Walking through a computed minibinder design against a CSD domain-containing protein from Thermoplasmata

Target sequence: MNDRLRELLNPVVGLCRDCEEELKDKMKCAMCGRDLYSYEGKVYECPICGNFYCSECWEKMEGHEIYKGVIKRWFEKRNYGFIKSKKFRKDVFIHADDADFIPEVGEKVEFEVEDTDRGPRARKIRKAK
Starting binder sequence, 89 residues: NPPPPPGEPIYIRAEFRSLDELESFLRQLRADPEFRVRIKDLERPGGKGSYRNLVIFIIDRNTGQEYYLFARVYYSSSEEARLERILRQ

Co-folded model of the target and the binder:
Amino acid sequence: MNDRLRELLNPVVGLCRDCEEELKDKMKCAMCGRDLYSYEGKVYECPICGNFYCSECWEKMEGHEIYKGVIKRWFEKRNYGFIKSKKFRKDVFIHADDADFIPEVGEKVEFEVEDTDRGPRARKIRKAK
Amino acid sequence: NPPPPPGEPIYIRAEFRSLDELESFLRQLRADPEFRVRIKDLERPGGKGSYRNLVIFIIDRNTGQEYYLFARVYYSSSEEARLERILRQ
């Protein structure tokens, strides 16, 4: 190891000289196995399990699950309502600002979900094909 | 002790107990013309912690030796903007 680098590391190191294989294994995508030290895309850490993921696998798991449901209630003058979906125990909140169409009761929709303190809220809402 | 073969990276664990420690380390490292430094910030979505994991990639320009530091920095959530500035330098 370069002597100057060793001096810089001395005060900040929890060095584990026998941990090299652990450090290599730590930064492999938990889904696809690719090396994350050299991966040029974004790398994500799951805050629950502590595993690391490449951006391609992360997007498959979290940000792009598309749910289906039916608009159950719509309060036109207040610009909000609720979606009924088999995947959720509570109805999913919908606001007109998150839809690219005028919501109507009975409309089949696809949406992403944001968990909020008040329950699930739909985002990026589209008419289902 | 023979030198390591050229081209194999050396993997190091580092721990920074504050942004002051991280900033001091990076300032000294970046000021040394013999090193090339890049930082990868590991995104931690939805996690409210007092830490961030980083990969600090270092090349010794004289030998070509590469280093990967798997580093953790502890900081307060109110210091998020400061952390981003330190990492972007």
């Amino acid at each position: 190891m370069n002597d100057r680098l060793r001096e810089l590391l001395n005060p900040v190191v929890g060095l584990c000289r026998d941990c090299e294989e652990e450090l290599k294994d730590k930064m492999k995508c938990a889904m696809c196995g690719r090396d994350l030290y050299s991966y040029e895309g974004k790398v994500y850490e799951c805050p629950i399990c502590g595993n690391f993921y490449c951006s391609e696998c992360w997007e498959k798991m979290e940000g792009h699950e598309i749910y289906k449901g039916v608009i159950k209630r719509w309060f036109e003058k207040r610009n909000y309502g609720f979606i009924k979906s088999k995947k959720f125990r509570k109805d999913v909140f919908i606001h007109a600002d998150d839809a690219d169409f005028i919501p109507e009761v009975g409309e089949k929709v696809e949406f992403e979900v944001e968990d909020t303190d008040r329950g699930p809220r739909a985002r990026k809402i589209r008419k289902a094909k | 002790n023979p030198p390591p073969p050229p081209g194999e990276p050396i993997y190091i664990r580092a721990e920074f107990r504050s942004l002051d420690e991280l900033e001091s380390f990076l300032r000294q490292l970046r000021a040394d013309p013999e090193f090339r430094v890049r930082i990868k910030d590991l995104e931690r979505p939805g996690g409210k912690g007092s830490y961030r994991n980083l990969v600090i990639f270092i090349i010794d320009r004289n030998t070509g030796q590469e280093y990967y530091l798997f580093a953790r920095v502890y900081y307060s959530s109110s210091e998020e903007a400061r952390l981003e500035r330190i990492l972007r330098q």

The target's name refers to the cold-shock domain, a small fold best known for binding nucleic acids. The binder faced a mixed surface. One part was greasy: target residues Leu5, Leu8 and Leu9 on a helix, Val12 and Val13 in the loop after it, and Leu23 and Met27 on a second helix. Charged groups sat among these, notably Glu20, Lys24 and Lys26. A further loop carried Tyr37 and Lys42 and led into a strand with Val43, Tyr44 and Glu45; Phe52 and Trp58 lay nearby.

The starting binder met this surface mostly with its strands. Its Tyr11, Ile12, Arg13 and Phe16 lay along the first strand, Phe25 and Gln28 on a helix, and Leu42 to Pro45 in a loop facing the target's Lys42 to Glu45. Tyr67 to Phe70 formed part of the last strand.

Nobody has made or tested any binder described here; the structures and the effects on binding are all computed predictions. Each step below was compared with the reference, meaning the best design up to that point.

1. Phe16→Glu + Ile58→Met. The pair ranked far worse than the reference, which stayed unchanged. In the reference, binder Phe16, on the first strand, rested against target Val12, while Ile58, on the third strand, made only slight contact with target Leu5. With both replacements in place, the model could not settle on a trustworthy arrangement, so no new contacts can be read. A likely contributor is that glutamate puts a charge where a greasy ring had met a greasy valine, but the pair was not separated.

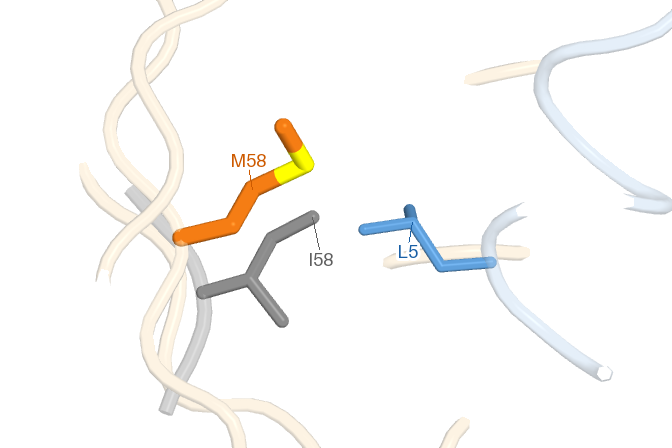
Ile58→Met in close-up, with the old side chain gray, the new one orange and target residue Leu5 blue. These views use one predicted model apiece and draw its polar contacts as dashes; only those that persist from model to model count as bonds in the text.

2. Tyr11→Glu + Asn53→Ile. The predicted effect was strongly negative, and the reference was kept. Binder Tyr11, on the first strand, had touched target Glu20, Leu23, Lys24 and Tyr37. Asn53, on the third strand, had hydrogen-bonded to target Glu45. No reliable placement emerged for the changed binder. Glutamate has no aromatic ring to cover Leu23 and Tyr37, and isoleucine's side chain cannot hydrogen-bond to Glu45; either loss may have mattered.

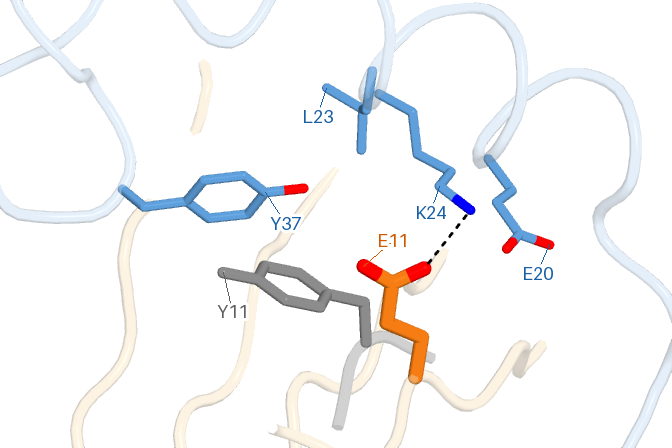
Tyr11→Glu in close-up, with target residues Glu20, Leu23, Lys24 and Tyr37.

3. Arg17→Phe + Asp60→Asn. This combination ranked worse, so the reference did not change. Binder Arg17, in a loop, had only grazed target Pro11, and Phe17 found no lasting partner. Asp60, on the third strand, had hydrogen-bonded to target Asn2; Asn60 kept just a light touch there. Elsewhere, the salt bridge between binder Arg44 and target Glu45 disappeared. The weakened contacts at Asn2 and Glu45 plausibly account for the drop, though neither replacement can be blamed alone.

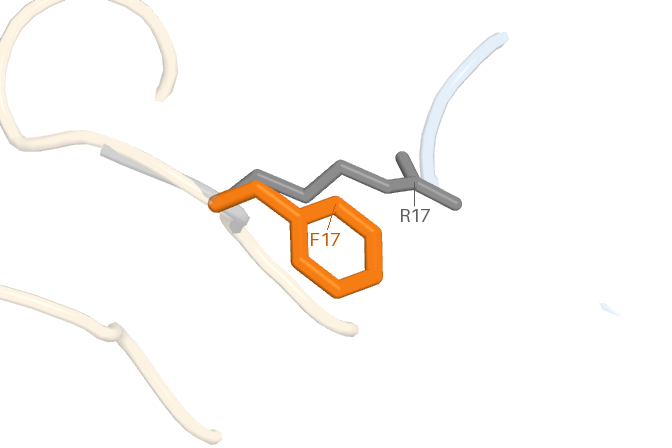
Arg17→Phe in close-up, with the old binder laid onto the new pose; no target residue is close enough to be drawn.

4. Arg13→Asp + Lys40→Arg. The result ranked far worse, and the reference stood. Binder Arg13, on the first strand, had leaned on target Leu23 with its positive charge uncomfortably near target Lys26. Lys40, on the second strand, had hydrogen-bonded through its side chain to the backbone of target Tyr39. The prediction gave no dependable pose after the change. Removing the like charge beside Lys26 might have been expected to help, and arginine keeps lysine's positive charge, so the old contacts do not explain the size of the loss.

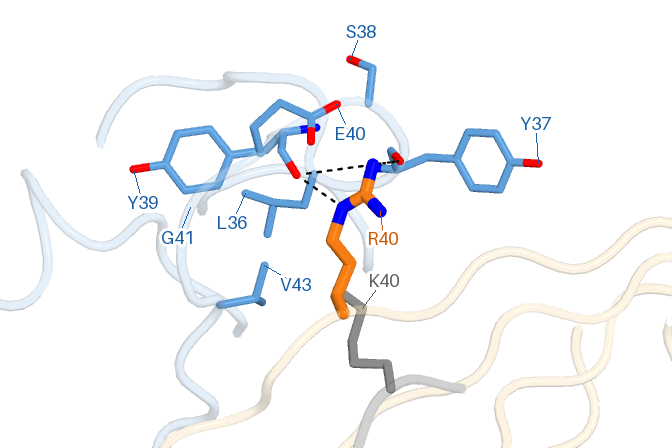
Lys40→Arg in close-up, with target residues Leu36, Tyr37, Ser38, Tyr39, Glu40, Gly41 and Val43.

5. Arg17→Lys + Asp41→Pro. The predicted effect was positive, and both replacements were carried into a new reference. Binder Arg17 had brushed target Pro11, and Asp41, at the end of the second strand, had brushed target Val43. Neither Lys17 nor Pro41 held a steady contact with the target. Nearby, binder Glu43 gained contact with target Lys42, while binder Phe70 lost its contact with target Leu23. These modest exchanges do not clearly explain the gain.

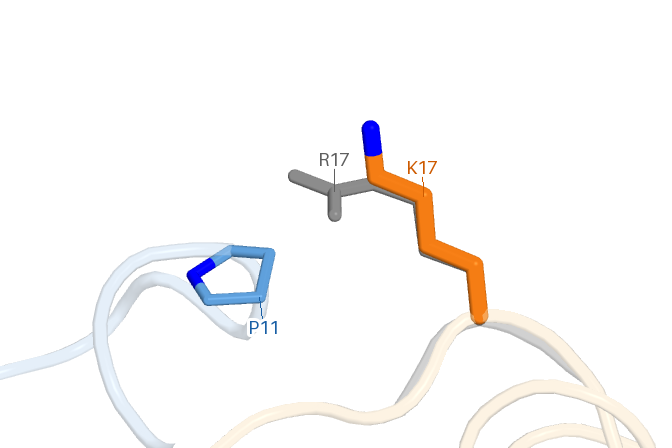
Arg17→Lys in close-up, with target residue Pro11.

6. Ile12→Val + Phe16→Leu. The pair ranked about level with the reference, so it was not adopted. Binder Ile12, on the first strand, had met target Met1 and Leu9; the smaller Val12 met target Val13 instead. Leu16 still covered target Val12, as Phe16 had, and binder Phe70 regained target Leu23. The even result probably reflects that both positions stayed greasy, so one set of hydrophobic contacts could stand in for another.

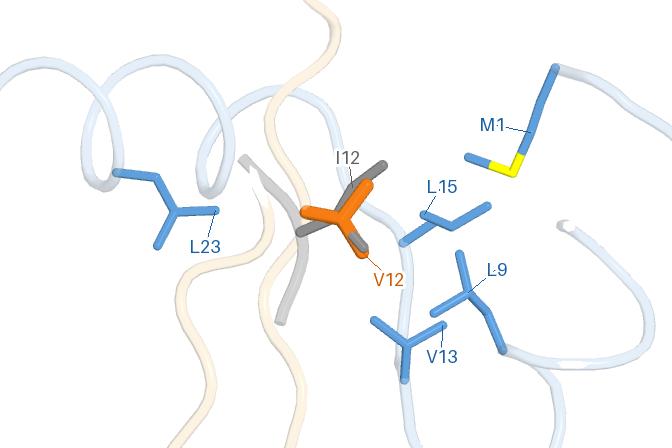
Ile12→Val in close-up, with target residues Met1, Leu9, Val13, Leu15 and Leu23.

7. Tyr11→Phe + Leu42→Asn. This ranked far worse, leaving the reference in place. Tyr11 still spanned target Glu20, Leu23, Lys24 and Tyr37, and binder Leu42, in a loop, sat among target Met27, Val43 and Phe52. No credible pose survived the two changes. Phenylalanine keeps the ring and loses only the hydroxyl, whereas asparagine puts a polar group into a greasy setting. The second change looks the more disruptive, but that is an inference the paired result cannot confirm.

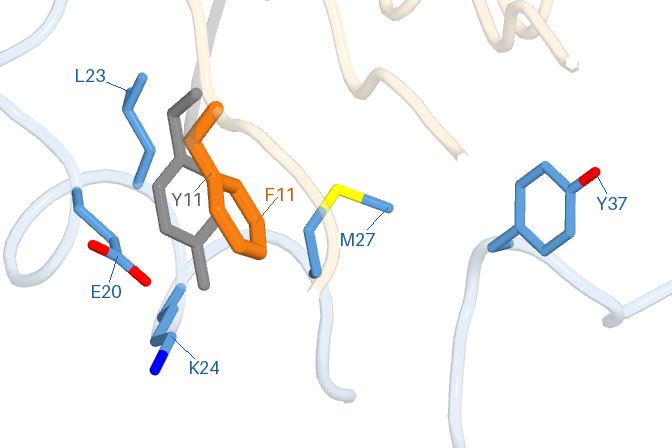
Tyr11→Phe in close-up, with target residues Glu20, Leu23, Lys24, Met27 and Tyr37.

8. Gln28→Asn + Lys40→Met. There was no clear predicted change, and the reference was retained. On the helix, Asn28 kept the contact with target Leu8 that Gln28 had made. Lys40 had hydrogen-bonded to the backbone of target Leu36, Tyr37 and Tyr39 while touching Val43; Met40 kept only the Val43 contact. The whole binder also shifted. Binder Arg13 gained a salt bridge with target Glu22 and a backbone hydrogen bond with Cys16, and Phe25 reached Leu5. Against that, the salt bridge from binder Glu8 to target Lys24 was lost, as were contacts from Tyr11 to Tyr37 and from Leu42 to Met27. The gains may have offset the losses.

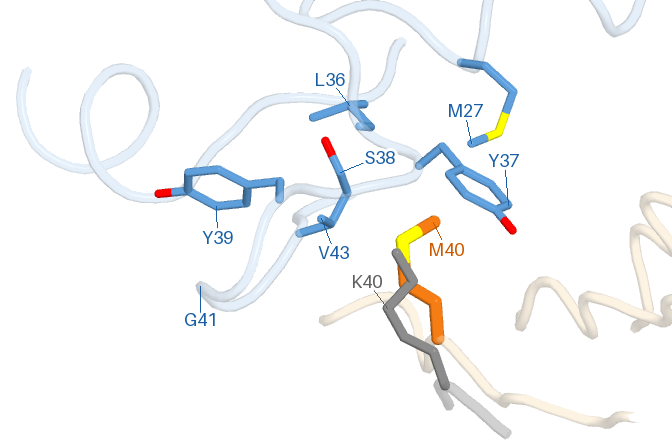
Lys40→Met in close-up, with target residues Met27, Leu36, Tyr37, Ser38, Tyr39, Gly41 and Val43.

9. Val55→Trp + Tyr67→Ile. The pair ranked worse, and the reference remained. Binder Val55, on the third strand, had touched target Tyr37; Trp55 turned to target Leu23, Met27 and Phe52. On the fourth strand, Tyr67 had met target Met1 and Leu5 and hydrogen-bonded to the backbone of Asn2, but Ile67 kept only Leu5. Binder Arg38 gained a hydrogen bond to the backbone of Tyr37, yet Tyr11 lost Tyr37, Ile12 lost Leu9 and Phe35 lost Arg4. Tryptophan's much greater bulk may have pushed its neighbours out of place.

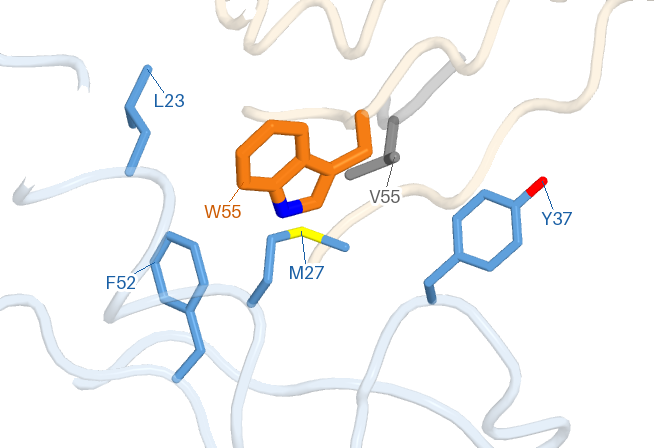
Val55→Trp in close-up, with target residues Leu23, Met27, Tyr37 and Phe52.

10. Arg13→Glu + Phe57→Tyr. The design ranked better, and both replacements passed into the new reference. Arg13 had touched target Leu23 with its charge close to that of Lys26. Glu13 kept Leu23, formed a salt bridge with Lys26 and made a backbone hydrogen bond with Gly14. Position 57, on the third strand, had no steady target contact before or after, though binder Phe70 gained Tyr37. Turning a repulsion into an attraction at Lys26 is the likeliest reason, although Tyr57 was not tested separately.

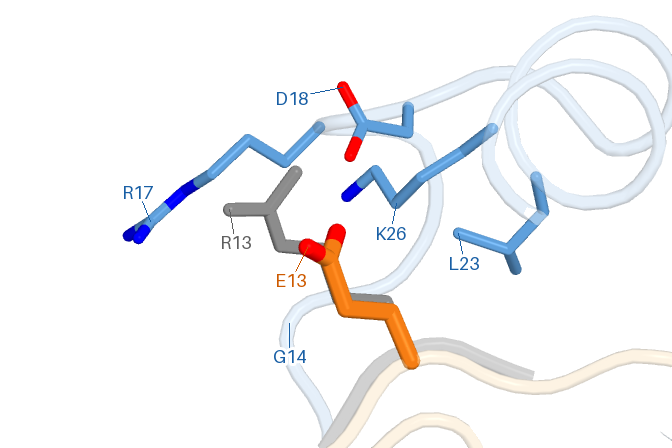
Arg13→Glu in close-up, with target residues Gly14, Arg17, Asp18, Leu23 and Lys26.

11. Tyr11→Asp + Glu21→Leu. The predicted effect was severely negative, so the reference held. Tyr11 had kept its contacts with target Glu20, Leu23, Lys24 and Tyr37, while binder Glu21, on the helix, had only skimmed target Val12. The model offered no pose worth trusting. Aspartate is small and charged and cannot replace the tyrosine ring's broad contact, which may be the main loss; leucine's share is unknown.

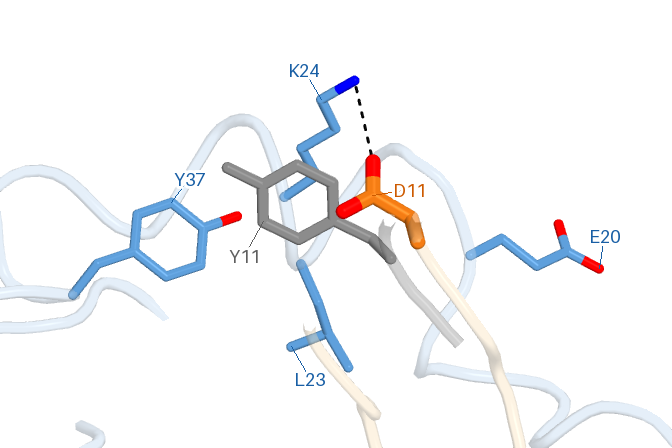
Tyr11→Asp in close-up, with target residues Glu20, Leu23, Lys24 and Tyr37.

12. Tyr67→Asp + Tyr68→Trp. This came out roughly even with the reference, which was left as it was. On the fourth strand, Asp67 kept target Leu5 but gave up Met1 and the hydrogen bond to Asn2's backbone. Trp68 stayed against target Tyr37, as Tyr68 had, one aromatic ring replacing another. Binder Tyr57 gained a hydrogen bond to the backbone of Tyr37, and Ile10 reached Met1. In exchange, Ile12 lost Leu9, Phe35 lost Arg4 and Phe70 lost Tyr37, while binder Glu8 came near the like-charged Glu20. Gains and losses seem to have balanced.

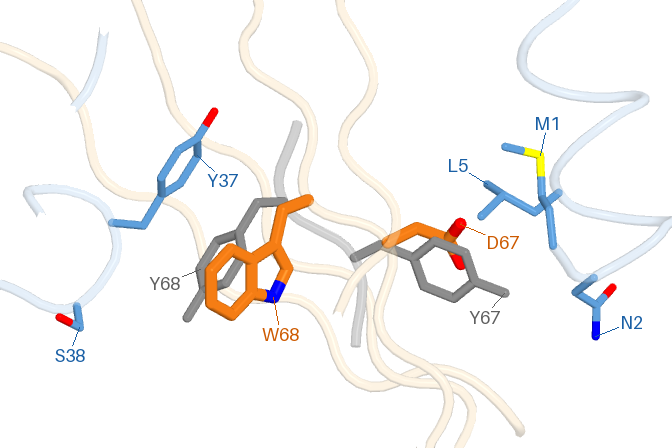
Tyr67→Asp and Tyr68→Trp in close-up, with target residues Met1, Asn2, Leu5, Tyr37 and Ser38.

13. Ile12→Val + Pro45→His. The pair ranked worse, and the reference was kept. Ile12 had a firm contact with target Leu9; Val12 had only faint ones with Met1, Leu9, Val13 and Leu23. In the loop, Pro45 had touched target Tyr44 and Trp58, and His45 kept Trp58 alone. The simplest inference is a loss of hydrophobic contact at both places. Since Ile12→Val had been about neutral in other company, it need not have been the main cause.

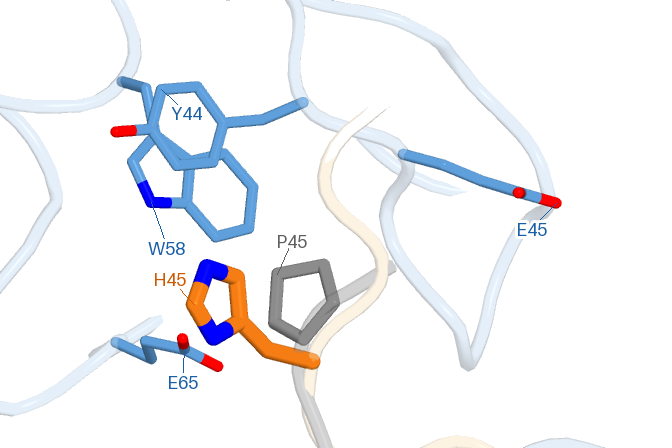
Pro45→His in close-up, with target residues Tyr44, Glu45, Trp58 and Glu65.

14. Phe16→Gln + Phe70→Tyr. The outcome ranked far worse, and the reference did not move. Phe16 had covered target Val12, but Gln16 had no lasting contact. On the fourth strand, Phe70 had touched target Lys26, Met27, Tyr37 and Phe52. Tyr70 kept only Phe52 and added a hydrogen bond to Glu45. That new bond apparently did not repay the greasy contact given up at the two positions.

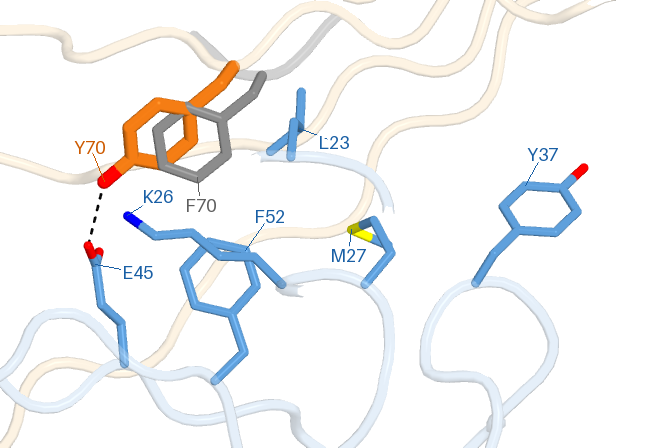
Phe70→Tyr in close-up, with target residues Leu23, Lys26, Met27, Tyr37, Glu45 and Phe52.

15. Leu69→Phe + Phe70→Arg. Again the predicted effect was strongly negative, and the reference stayed. Phe69 held target Leu9 and added Leu5. Arg70 still touched target Lys26, Met27 and Tyr37 but lost Phe52. Binder Asp32 gained contact with target Arg4 and Lys40 with Val43, while Ile58 lost Leu5. Arginine's positive charge beside Lys26 is a plausible source of the trouble, though the contacts alone look too well preserved to explain so large a drop.

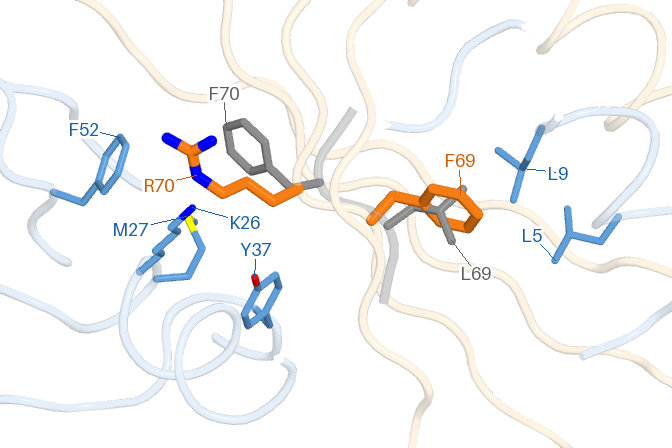
Leu69→Phe and Phe70→Arg in close-up, with target residues Leu5, Leu9, Lys26, Met27, Tyr37 and Phe52.

16. Glu21→Gln + Tyr68→Arg. The pair ranked better and became the reference. Gln21, on the helix, made a fuller contact with target Val12 than Glu21 had, and Arg68 stayed against target Tyr37 in place of Tyr68. Binder Tyr57 now both touched Tyr37 and hydrogen-bonded to its backbone. Ile12 lost Leu9 and Phe70 lost Tyr37. Removing glutamate's charge beside a greasy valine may have helped, but the two replacements were not separated.

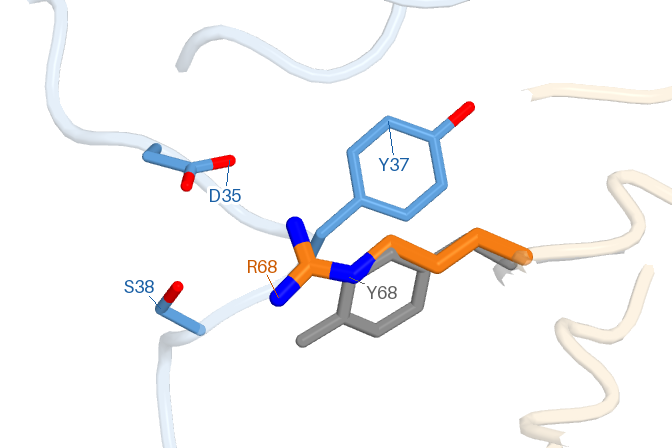
Tyr68→Arg in close-up, with target residues Asp35, Tyr37 and Ser38.

The last reference was also the best design overall, and it ranked far better than the starting binder. It carried Arg13→Glu, Arg17→Lys, Glu21→Gln, Asp41→Pro, Phe57→Tyr and Tyr68→Arg.

Final binder sequence: NPPPPPGEPIYIEAEFKSLDQLESFLRQLRADPEFRVRIKPLERPGGKGSYRNLVIYIIDRNTGQEYRLFARVYYSSSEEARLERILRQ

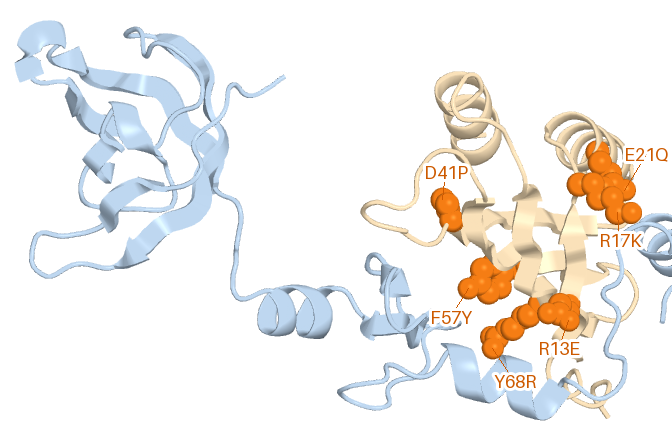
The whole final complex, with the target pale blue, the binder pale orange and the side chains that differ from the start shown as orange spheres.

What this target wants, as far as the predictions show, is a greasy, partly aromatic face with charges placed to match. They favor tyrosine at binder position 11, against target Leu23 and Tyr37: glutamate, aspartate and phenylalanine there all belonged to pairs that fell far behind. Position 16, facing target Val12, should stay hydrophobic, since leucine was tolerated while the pairs with glutamate or glutamine did badly. Phenylalanine is the favored choice at position 70, near target Met27 and Phe52, where the pairs with tyrosine and arginine both lost heavily. Leucine at 42 and proline at 45 are also best kept, though each was varied only once, alongside another change.

For charge, glutamate at position 13 suits target Lys26 better than arginine, although the salt bridge was not among the final design's contacts and aspartate appeared in a failed pair. Arginine at 44 pairs with target Glu45, and asparagine at 53 and aspartate at 60 offer hydrogen bonds to Glu45 and Asn2. Position 68 accepts tyrosine, tryptophan or arginine against Tyr37, with arginine in the best design. Positions 12, 28, 40 and 67 look more forgiving, depending on what changes with them. The main things to avoid are polar or charged side chains against the greasy patches, and positive charge added beside Lys26. Because replacements always came in pairs, each of these lessons remains a prediction to be tested one change at a time.